# Side-chain requirements for a minibinder against GreA

The site on the bacterial transcription elongation factor GreA posed a mixed chemical problem. Acidic side chains lay alongside nonpolar patches and loops with exposed backbone, so a binder had to cover greasy surface without stranding polar groups away from water. The starting design, a 92-residue minibinder, faced this site mainly with its second and third helices.

None of these binders was made or assayed; all structures and effects on binding are predictions.

Target sequence: MSDKPAYLTRDGRARLEAELEELVTKGRKEIAERINAAKELGDISESGEYEDAKNQQAHLEGRIREIKSILARAQIIDEENGDNHEVRIGSRVTVRIDGEDGEETWTIVGSTEAKPSEGKISNESPIGSALLGKRPRQKVTVETPSGTMKLTIVDIQ

Starting binder: PDYYAILEKMYNEEDNPMIKRQIRIAMQLYSQVMKGDKSKYDLIHKFLKKNRKRSLILELTYIVDSPEGQALAELLSVIDKIIAELEEKMAQ

Here is the predicted structure of the unmutated complex.
Amino acid sequence: MSDKPAYLTRDGRARLEAELEELVTKGRKEIAERINAAKELGDISESGEYEDAKNQQAHLEGRIREIKSILARAQIIDEENGDNHEVRIGSRVTVRIDGEDGEETWTIVGSTEAKPSEGKISNESPIGSALLGKRPRQKVTVETPSGTMKLTIVDIQ
Amino acid sequence: PDYYAILEKMYNEEDNPMIKRQIRIAMQLYSQVMKGDKSKYDLIHKFLKKNRKRSLILELTYIVDSPEGQALAELLSVIDKIIAELEEKMAQ
């Protein structure tokens, strides 16, 4: 954990605070309900759904700690030089997939750093390459083995 | 068709651990559908939808012609059929 300041714009801090609030309230509640529901299926020692729910719980709590650490070290910088107009390597992108409920968030990384299970998407993958250079609210089309998929960029951090 | 047997074959042939995990979850959920406990159908349906979405997201990371992409497309097709079967049972 770094002792150095985390430099944020006012908007950047506000976004992290909003994310933290959502994770602590809705996020924790939803994952707790998911864990309990998985236990109800009865085959717990062999339940992949329970294991997946526990993994997601760890990810959620890790993100909460990360945001709290950033906010505790935050120093507000004057607005903005590098705003998040376009997706680039390092961007944390939130999208809504047409036909699916909810939003998905990914970080675009280089190919050697890709870990899809952690939401780290290669800039060379179909989804990563399709997102590069796009702006908020822009629609993006991705070709997949199952067909063409459309998604909309909701937010870039 | 025997979706459990189809999924079991897919599971045994799959080497990618992330994909194997999604296949295993689908197998476990369909085994619950086969038990016929109607009191669990809403819950099973919810988890099938989540399993589908996770598989779809994973599919987005693979090239269209890759073995992994094709395996996920097949899995998604089977999951959709299982969901349709369950929804039909829930409507009765």

Each candidate was built from, and compared with, the best design so far, called the parent sequence. Edits were always to the binder, and GreA residues are marked as the target's.

## 1. Y62→V and I63→V

Making Y62→V and I63→V together, in the loop after helix 3, left predicted binding essentially unchanged. Both positions only grazed target P126, before and after, so there was apparently little to lose. New packing elsewhere, including binder T61 against target I121, brought no net benefit, and the starting design remained the parent sequence.

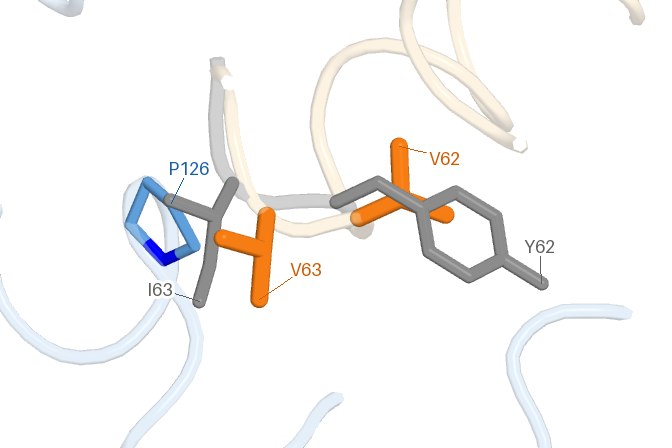
Y62→V and I63→V near target P126, with old side chains in gray, new ones in orange and target residues in blue. Throughout, dashed lines are the polar contacts of just the one model drawn; the text goes by what most predictions agree on, which may be fewer bonds.

## 2. F47→I

With F47→I in helix 3, predicted affinity increased. Phenylalanine had rested on target A37, A38, L41 and E49, and isoleucine kept all but A38. Binder R24 and K40 gained hydrogen bonds to the target backbone at E46 and L41, respectively, and binder I25 reached target E49. The smaller hydrophobe may have let neighboring groups settle closer. The edit was carried forward.

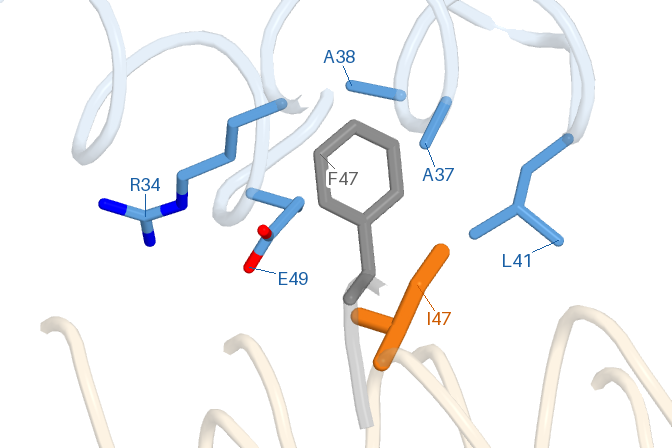
F47→I with target R34, A37, A38, L41 and E49.

## 3. L60→R

The candidate carrying L60→R, late in helix 3, was predicted to bind far more weakly. Leucine had lain among target I127, V142, T144 and M149, while its backbone hydrogen-bonded to that of target I127. The arginine variant could not be placed reliably, plausibly because this largely nonpolar patch offered nothing to compensate a long, charged side chain. Leucine stayed.

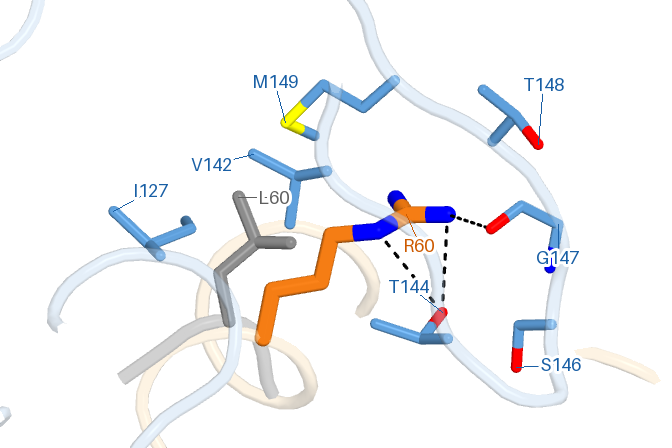
L60→R with target I127, V142, T144 and M149.

## 4. E59→D

Shortening an acid in helix 3, E59→D, greatly reduced predicted binding. Glutamate had hydrogen-bonded to target T144 and S146 and packed against the former; with aspartate, the complex had no dependable geometry. Losing one methylene may have left the carboxylate too short to reach these partners, yet still costly to remove from water. The edit was dropped.

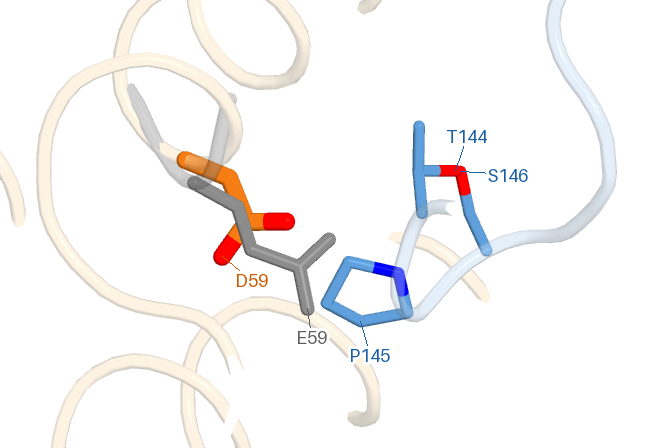
E59→D beside target T144, P145 and S146.

## 5. K50→R and K53→S

Predicted binding became much stronger when helix 3 received K50→R and K53→S. Binder K50 had lacked a steady partner, whereas R50 formed a salt bridge with target D101 and lay against target R34 despite their like charges. At position 53, packing against target E100 and M149 gave way to a hydrogen bond with E100.

Nearby, binder R54 exchanged its salt bridge to target E49 for one to E104, and binder I57 gained packing on target E100 and M149. Better pairing with the acidic loop was a likely cause, though neither edit could be credited alone. Both entered the parent sequence.

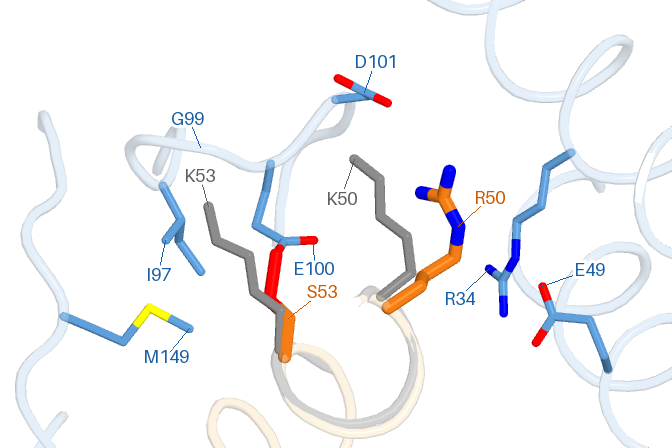
K50→R and K53→S with target R34, E49, E100, D101 and M149.

## 6. T61→Y

After T61→Y, at the end of helix 3, the modelled interface deteriorated sharply. Threonine had fitted against target W106, I121 and I127, and no trustworthy arrangement emerged for tyrosine. Although these neighbors were hydrophobic, they probably left too little room for an aromatic ring. Threonine was retained.

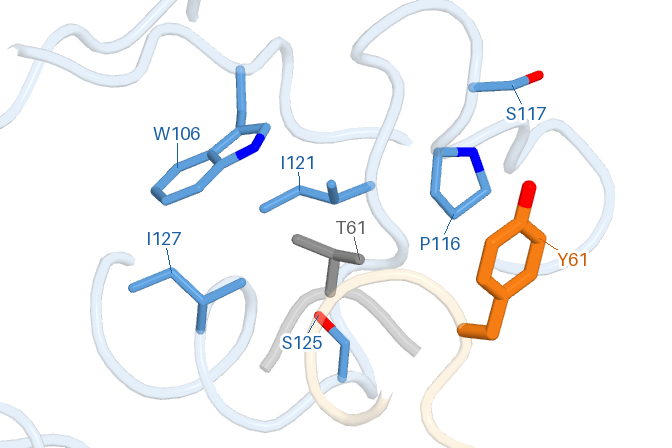
T61→Y laid onto the parent sequence's pose, with target W106, P116, I121 and I127.

## 7. S53→H

S53→H in helix 3 caused a large decrease in predicted affinity. Serine had hydrogen-bonded to target E100, while the histidine variant's placement was uncertain. Histidine can also donate a hydrogen bond, but its rigid ring may not have fitted so close to the acidic loop. The parent sequence kept serine.

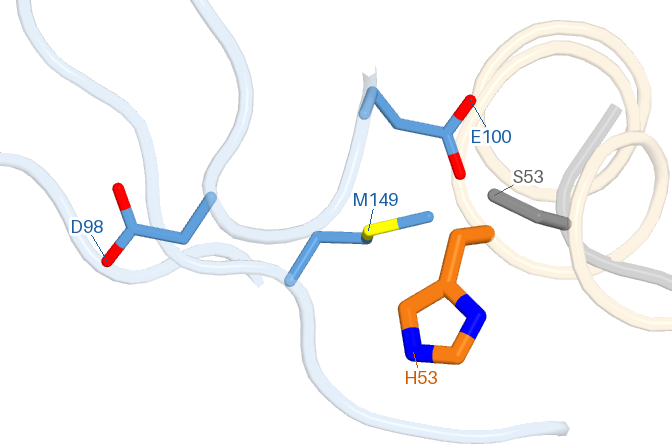
S53→H superimposed on the parent sequence's pose, with target D98, E100 and M149.

## 8. M18→N

In helix 2, M18→N made predicted binding much weaker and was discarded. Methionine had leaned on target S117, and the asparagine variant found no well-defined position on GreA. A short amide might have covered that loop less well, but this contact hardly explained the size of the loss.

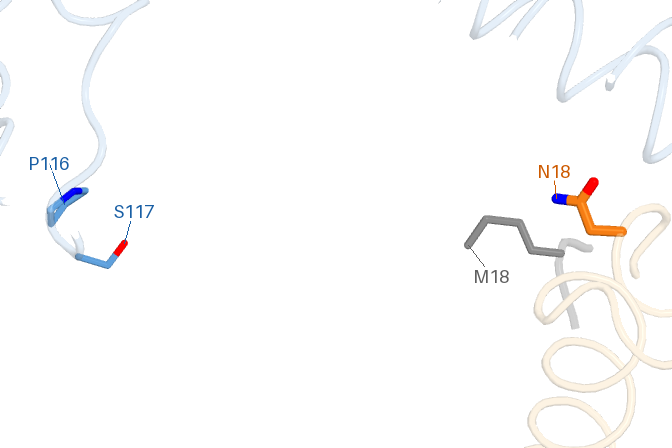
M18→N next to target P116 and S117.

## 9. I57→M

Predicted affinity decreased with I57→M in helix 3. Isoleucine had touched target I97, E100, E104, W106 and M149; methionine lost E100 and W106 from that set. Both residues are nonpolar, which suggested a problem of shape, with the longer, flexible chain harder to accommodate. Isoleucine remained.

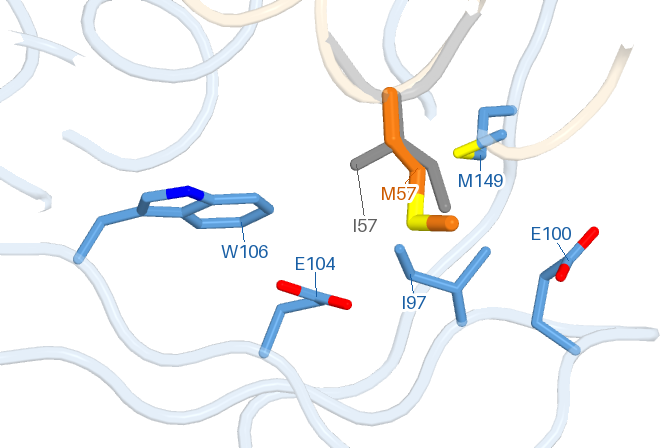
I57→M among target I97, E100, E104, W106 and M149.

## 10. T61→S

Removing a methyl group from the end of helix 3 through T61→S severely reduced predicted binding. Where threonine had met target W106, I121 and I127, serine met only P116, and binder R50 also lost its salt bridge to target D101. The branched side chain seemed to help seat the helix on the hydrophobic patch. This candidate was set aside.

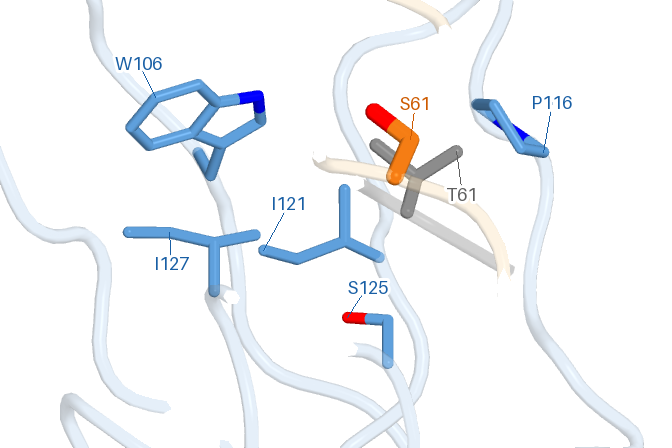
T61→S with target W106, P116, I121 and I127.

## 11. L56→Y

The L56→Y candidate, edited in helix 3, was predicted to bind about as tightly as the parent sequence. Leucine had contacted target S146 and M149. Tyrosine lay along target S146, G147 and T148, hydrogen-bonding to T144 and the G147 backbone. However, binder E59 lost its own bond to target T144 and binder I57 lost some packing, so gains and losses may have cancelled. The edit was not adopted.

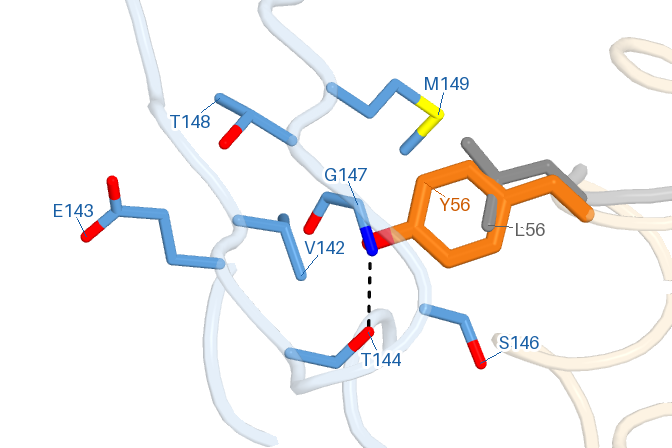
L56→Y along target T144, S146, G147, T148 and M149.

## 12. L60→G

The modelled interface improved when L60→G removed a side chain from helix 3. Leucine's packing against target I127, V142, T144 and M149 disappeared, but the backbone hydrogen bond to I127 survived. Binder M18 gained contact with target P116, while binder I57 and T61 lost some packing.

These contacts did not readily explain the gain. Glycine may have eased the approach between the backbones, which a bulky arginine could have obstructed. It joined the parent sequence.

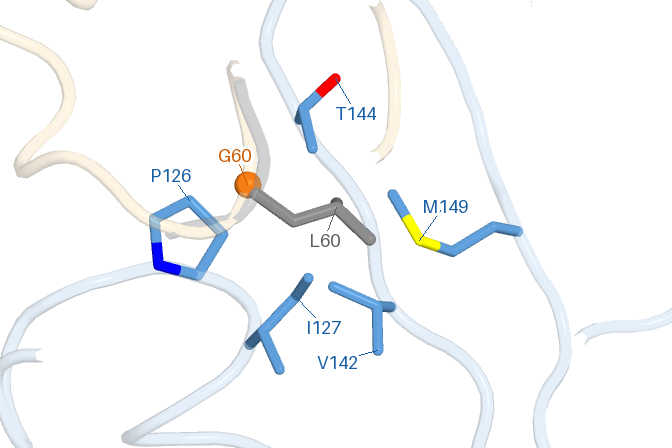
L60→G with target P126, I127, V142, T144 and M149.

## 13. I57→A and T61→V

Combining I57→A and T61→V in helix 3 produced no clear change in predicted affinity. Isoleucine had packed against target I97, E100 and W106, whereas alanine merely brushed I97, I127 and M149. Valine preserved threonine's contacts with target W106 and I121 and added P116, suggesting that shape mattered more than the hydroxyl. One edit could have offset the other, and neither was kept.

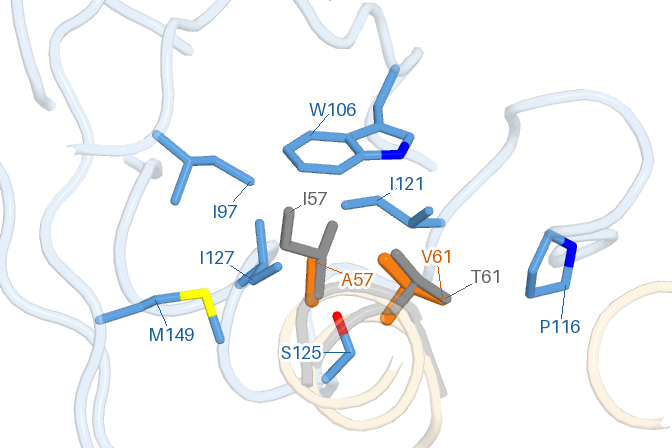
I57→A and T61→V with target I97, W106, P116, I121, I127 and M149.

## 14. Q22→M and E59→M

Predicted binding stayed about level with Q22→M in helix 2 and E59→M in helix 3. Position 22 gave up a hydrogen bond to target D52 and scarcely reached it afterward. Binder M59 replaced hydrogen bonds to target T144 and S146 with packing on both. Set beside the aspartate result, this hinted that reach mattered more than charge, although the paired edit and a newer parent sequence limited the comparison. Neither edit advanced.

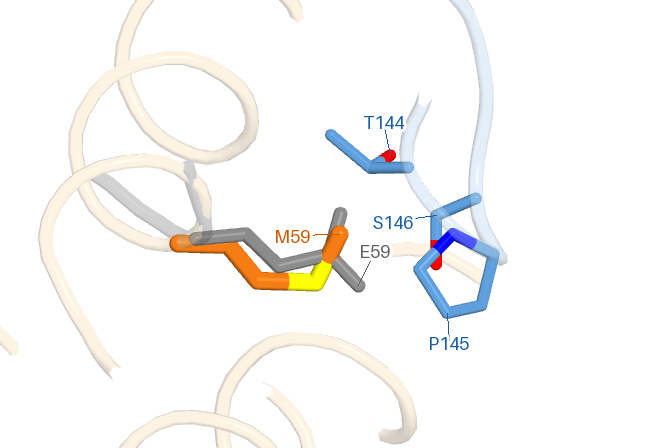
E59→M beside target T144, P145 and S146.

## 15. S53→N

S53→N in helix 3 left predicted affinity roughly where it was. Asparagine maintained the hydrogen bond to target E100 and added packing against it. A small amide therefore appeared able to do serine's job where the histidine ring had not. With no advantage to the edit, serine stayed.

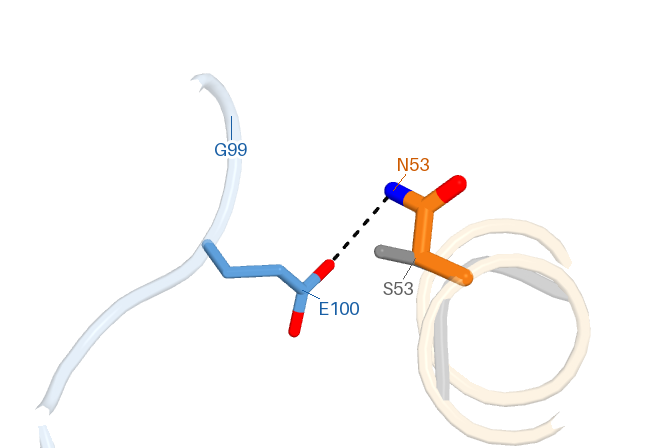
S53→N near target G99 and E100.

## 16. R21→N and L76→T

With R21→N in helix 2 and L76→T in helix 4, predicted binding was effectively unchanged. Arginine's salt bridges to target E51 and D52 gave way to a hydrogen bond with the target G48 backbone, and position 76 still rested on target S146. The salt bridges may have contributed little net energy, as is common when water competes for the charges. The parent sequence stood.

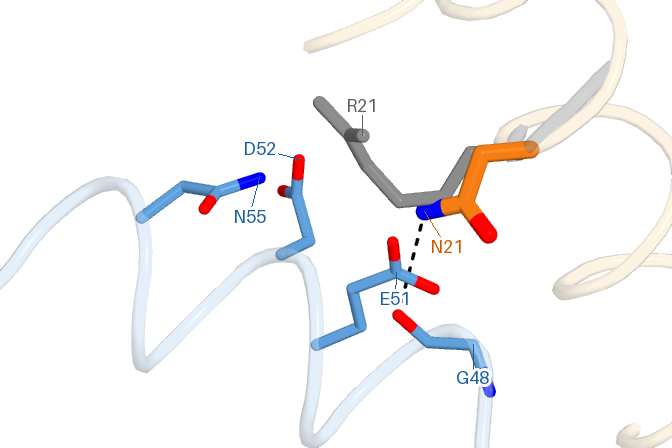
R21→N with target G48, E51, D52 and N55.

## 17. R54→K and L76→I

The candidate pairing R54→K in helix 3 with L76→I in helix 4 was predicted to bind more tightly. Lysine lost arginine's salt bridges to target D52 and E104 and remained near the like charge of target R34. Isoleucine, like leucine, touched target S146. Binder R21 also lost its salt bridge to target D52, so the contacts did not account for the improvement. Both edits were carried forward, their separate contributions unresolved.

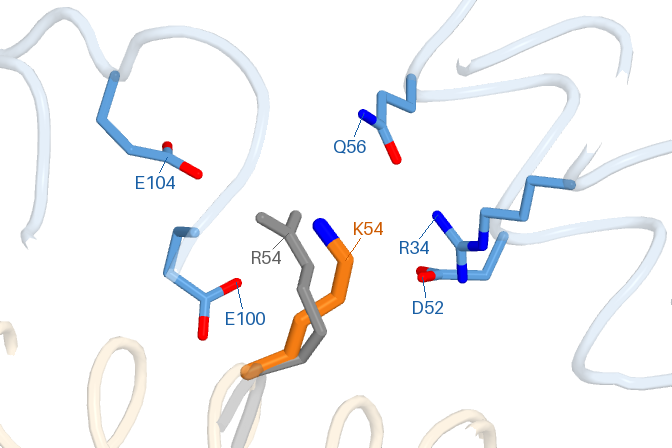
R54→K with target R34, D52, Q56, E100 and E104.

## 18. M18→H and I47→T

M18→H in helix 2 and I47→T in helix 3 together made little difference to predicted binding. Histidine preserved methionine's contact with target S117, perhaps offering more surface than asparagine had. Threonine, branched like isoleucine, still met target L41 and E49. The conserved contacts fitted the neutral result, and neither edit was taken up.

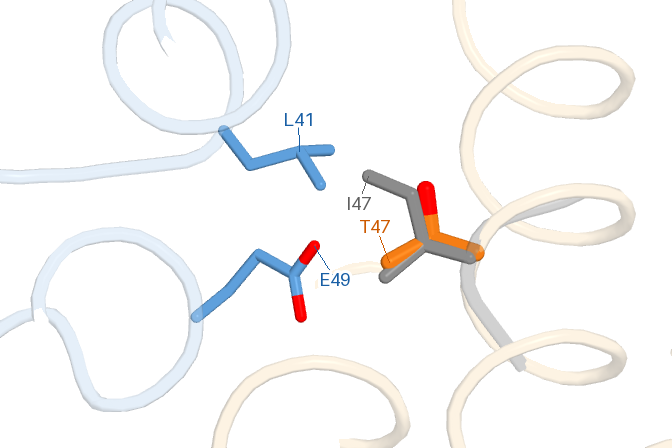
I47→T against target L41 and E49.

## The final design and what GreA asks of a binder

Candidate 17 was the best overall, with much stronger predicted binding than the start and a confidently modelled interface. It carried F47→I, K50→R, K53→S, R54→K, L60→G and L76→I.

Final binder: PDYYAILEKMYNEEDNPMIKRQIRIAMQLYSQVMKGDKSKYDLIHKILKRNRSKSLILEGTYIVDSPEGQALAELISVIDKIIAELEEKMAQ

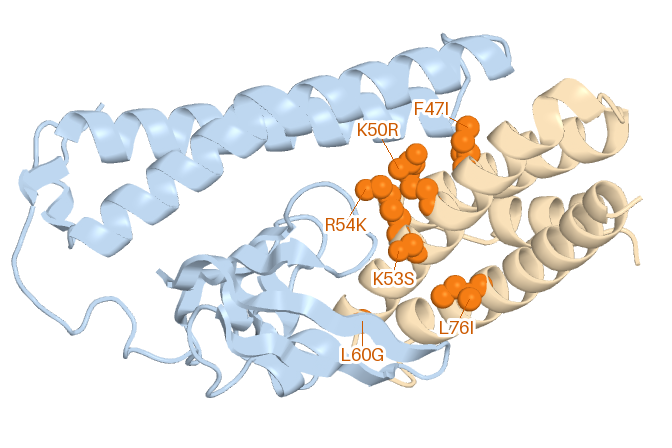
The final complex, with GreA in pale blue, the binder in pale orange and side chains that differ from the start as orange spheres.

The predictions favored a close fit at the end of helix 3. Position 60 did best as glycine, its backbone bonded to target I127. Position 61 suited a small branched residue against target W106 and I121, and position 59 a side chain long enough to reach target T144 and S146. At position 57, isoleucine was preferred to methionine, while alanine was tolerated alongside T61→V.

Earlier in that helix, the predictions favored isoleucine over phenylalanine at 47 and a small hydrogen-bonding residue at 53, facing target E100. The accompanying arginine at 50 ended up paired with target E49. Helix 2 completed the interface, with binder R24, Q28 and Q32 bonding to target backbone, and methionine at 18 (or histidine, in a paired edit) covering target S117.

The substitutions to avoid, on these predictions, were arginine at 60, tyrosine or serine at 61, aspartate at 59, histidine at 53 and asparagine at 18. Despite the site's acidity, salt bridges were an unreliable guide to predicted affinity, and side-chain size and shape appeared to matter more.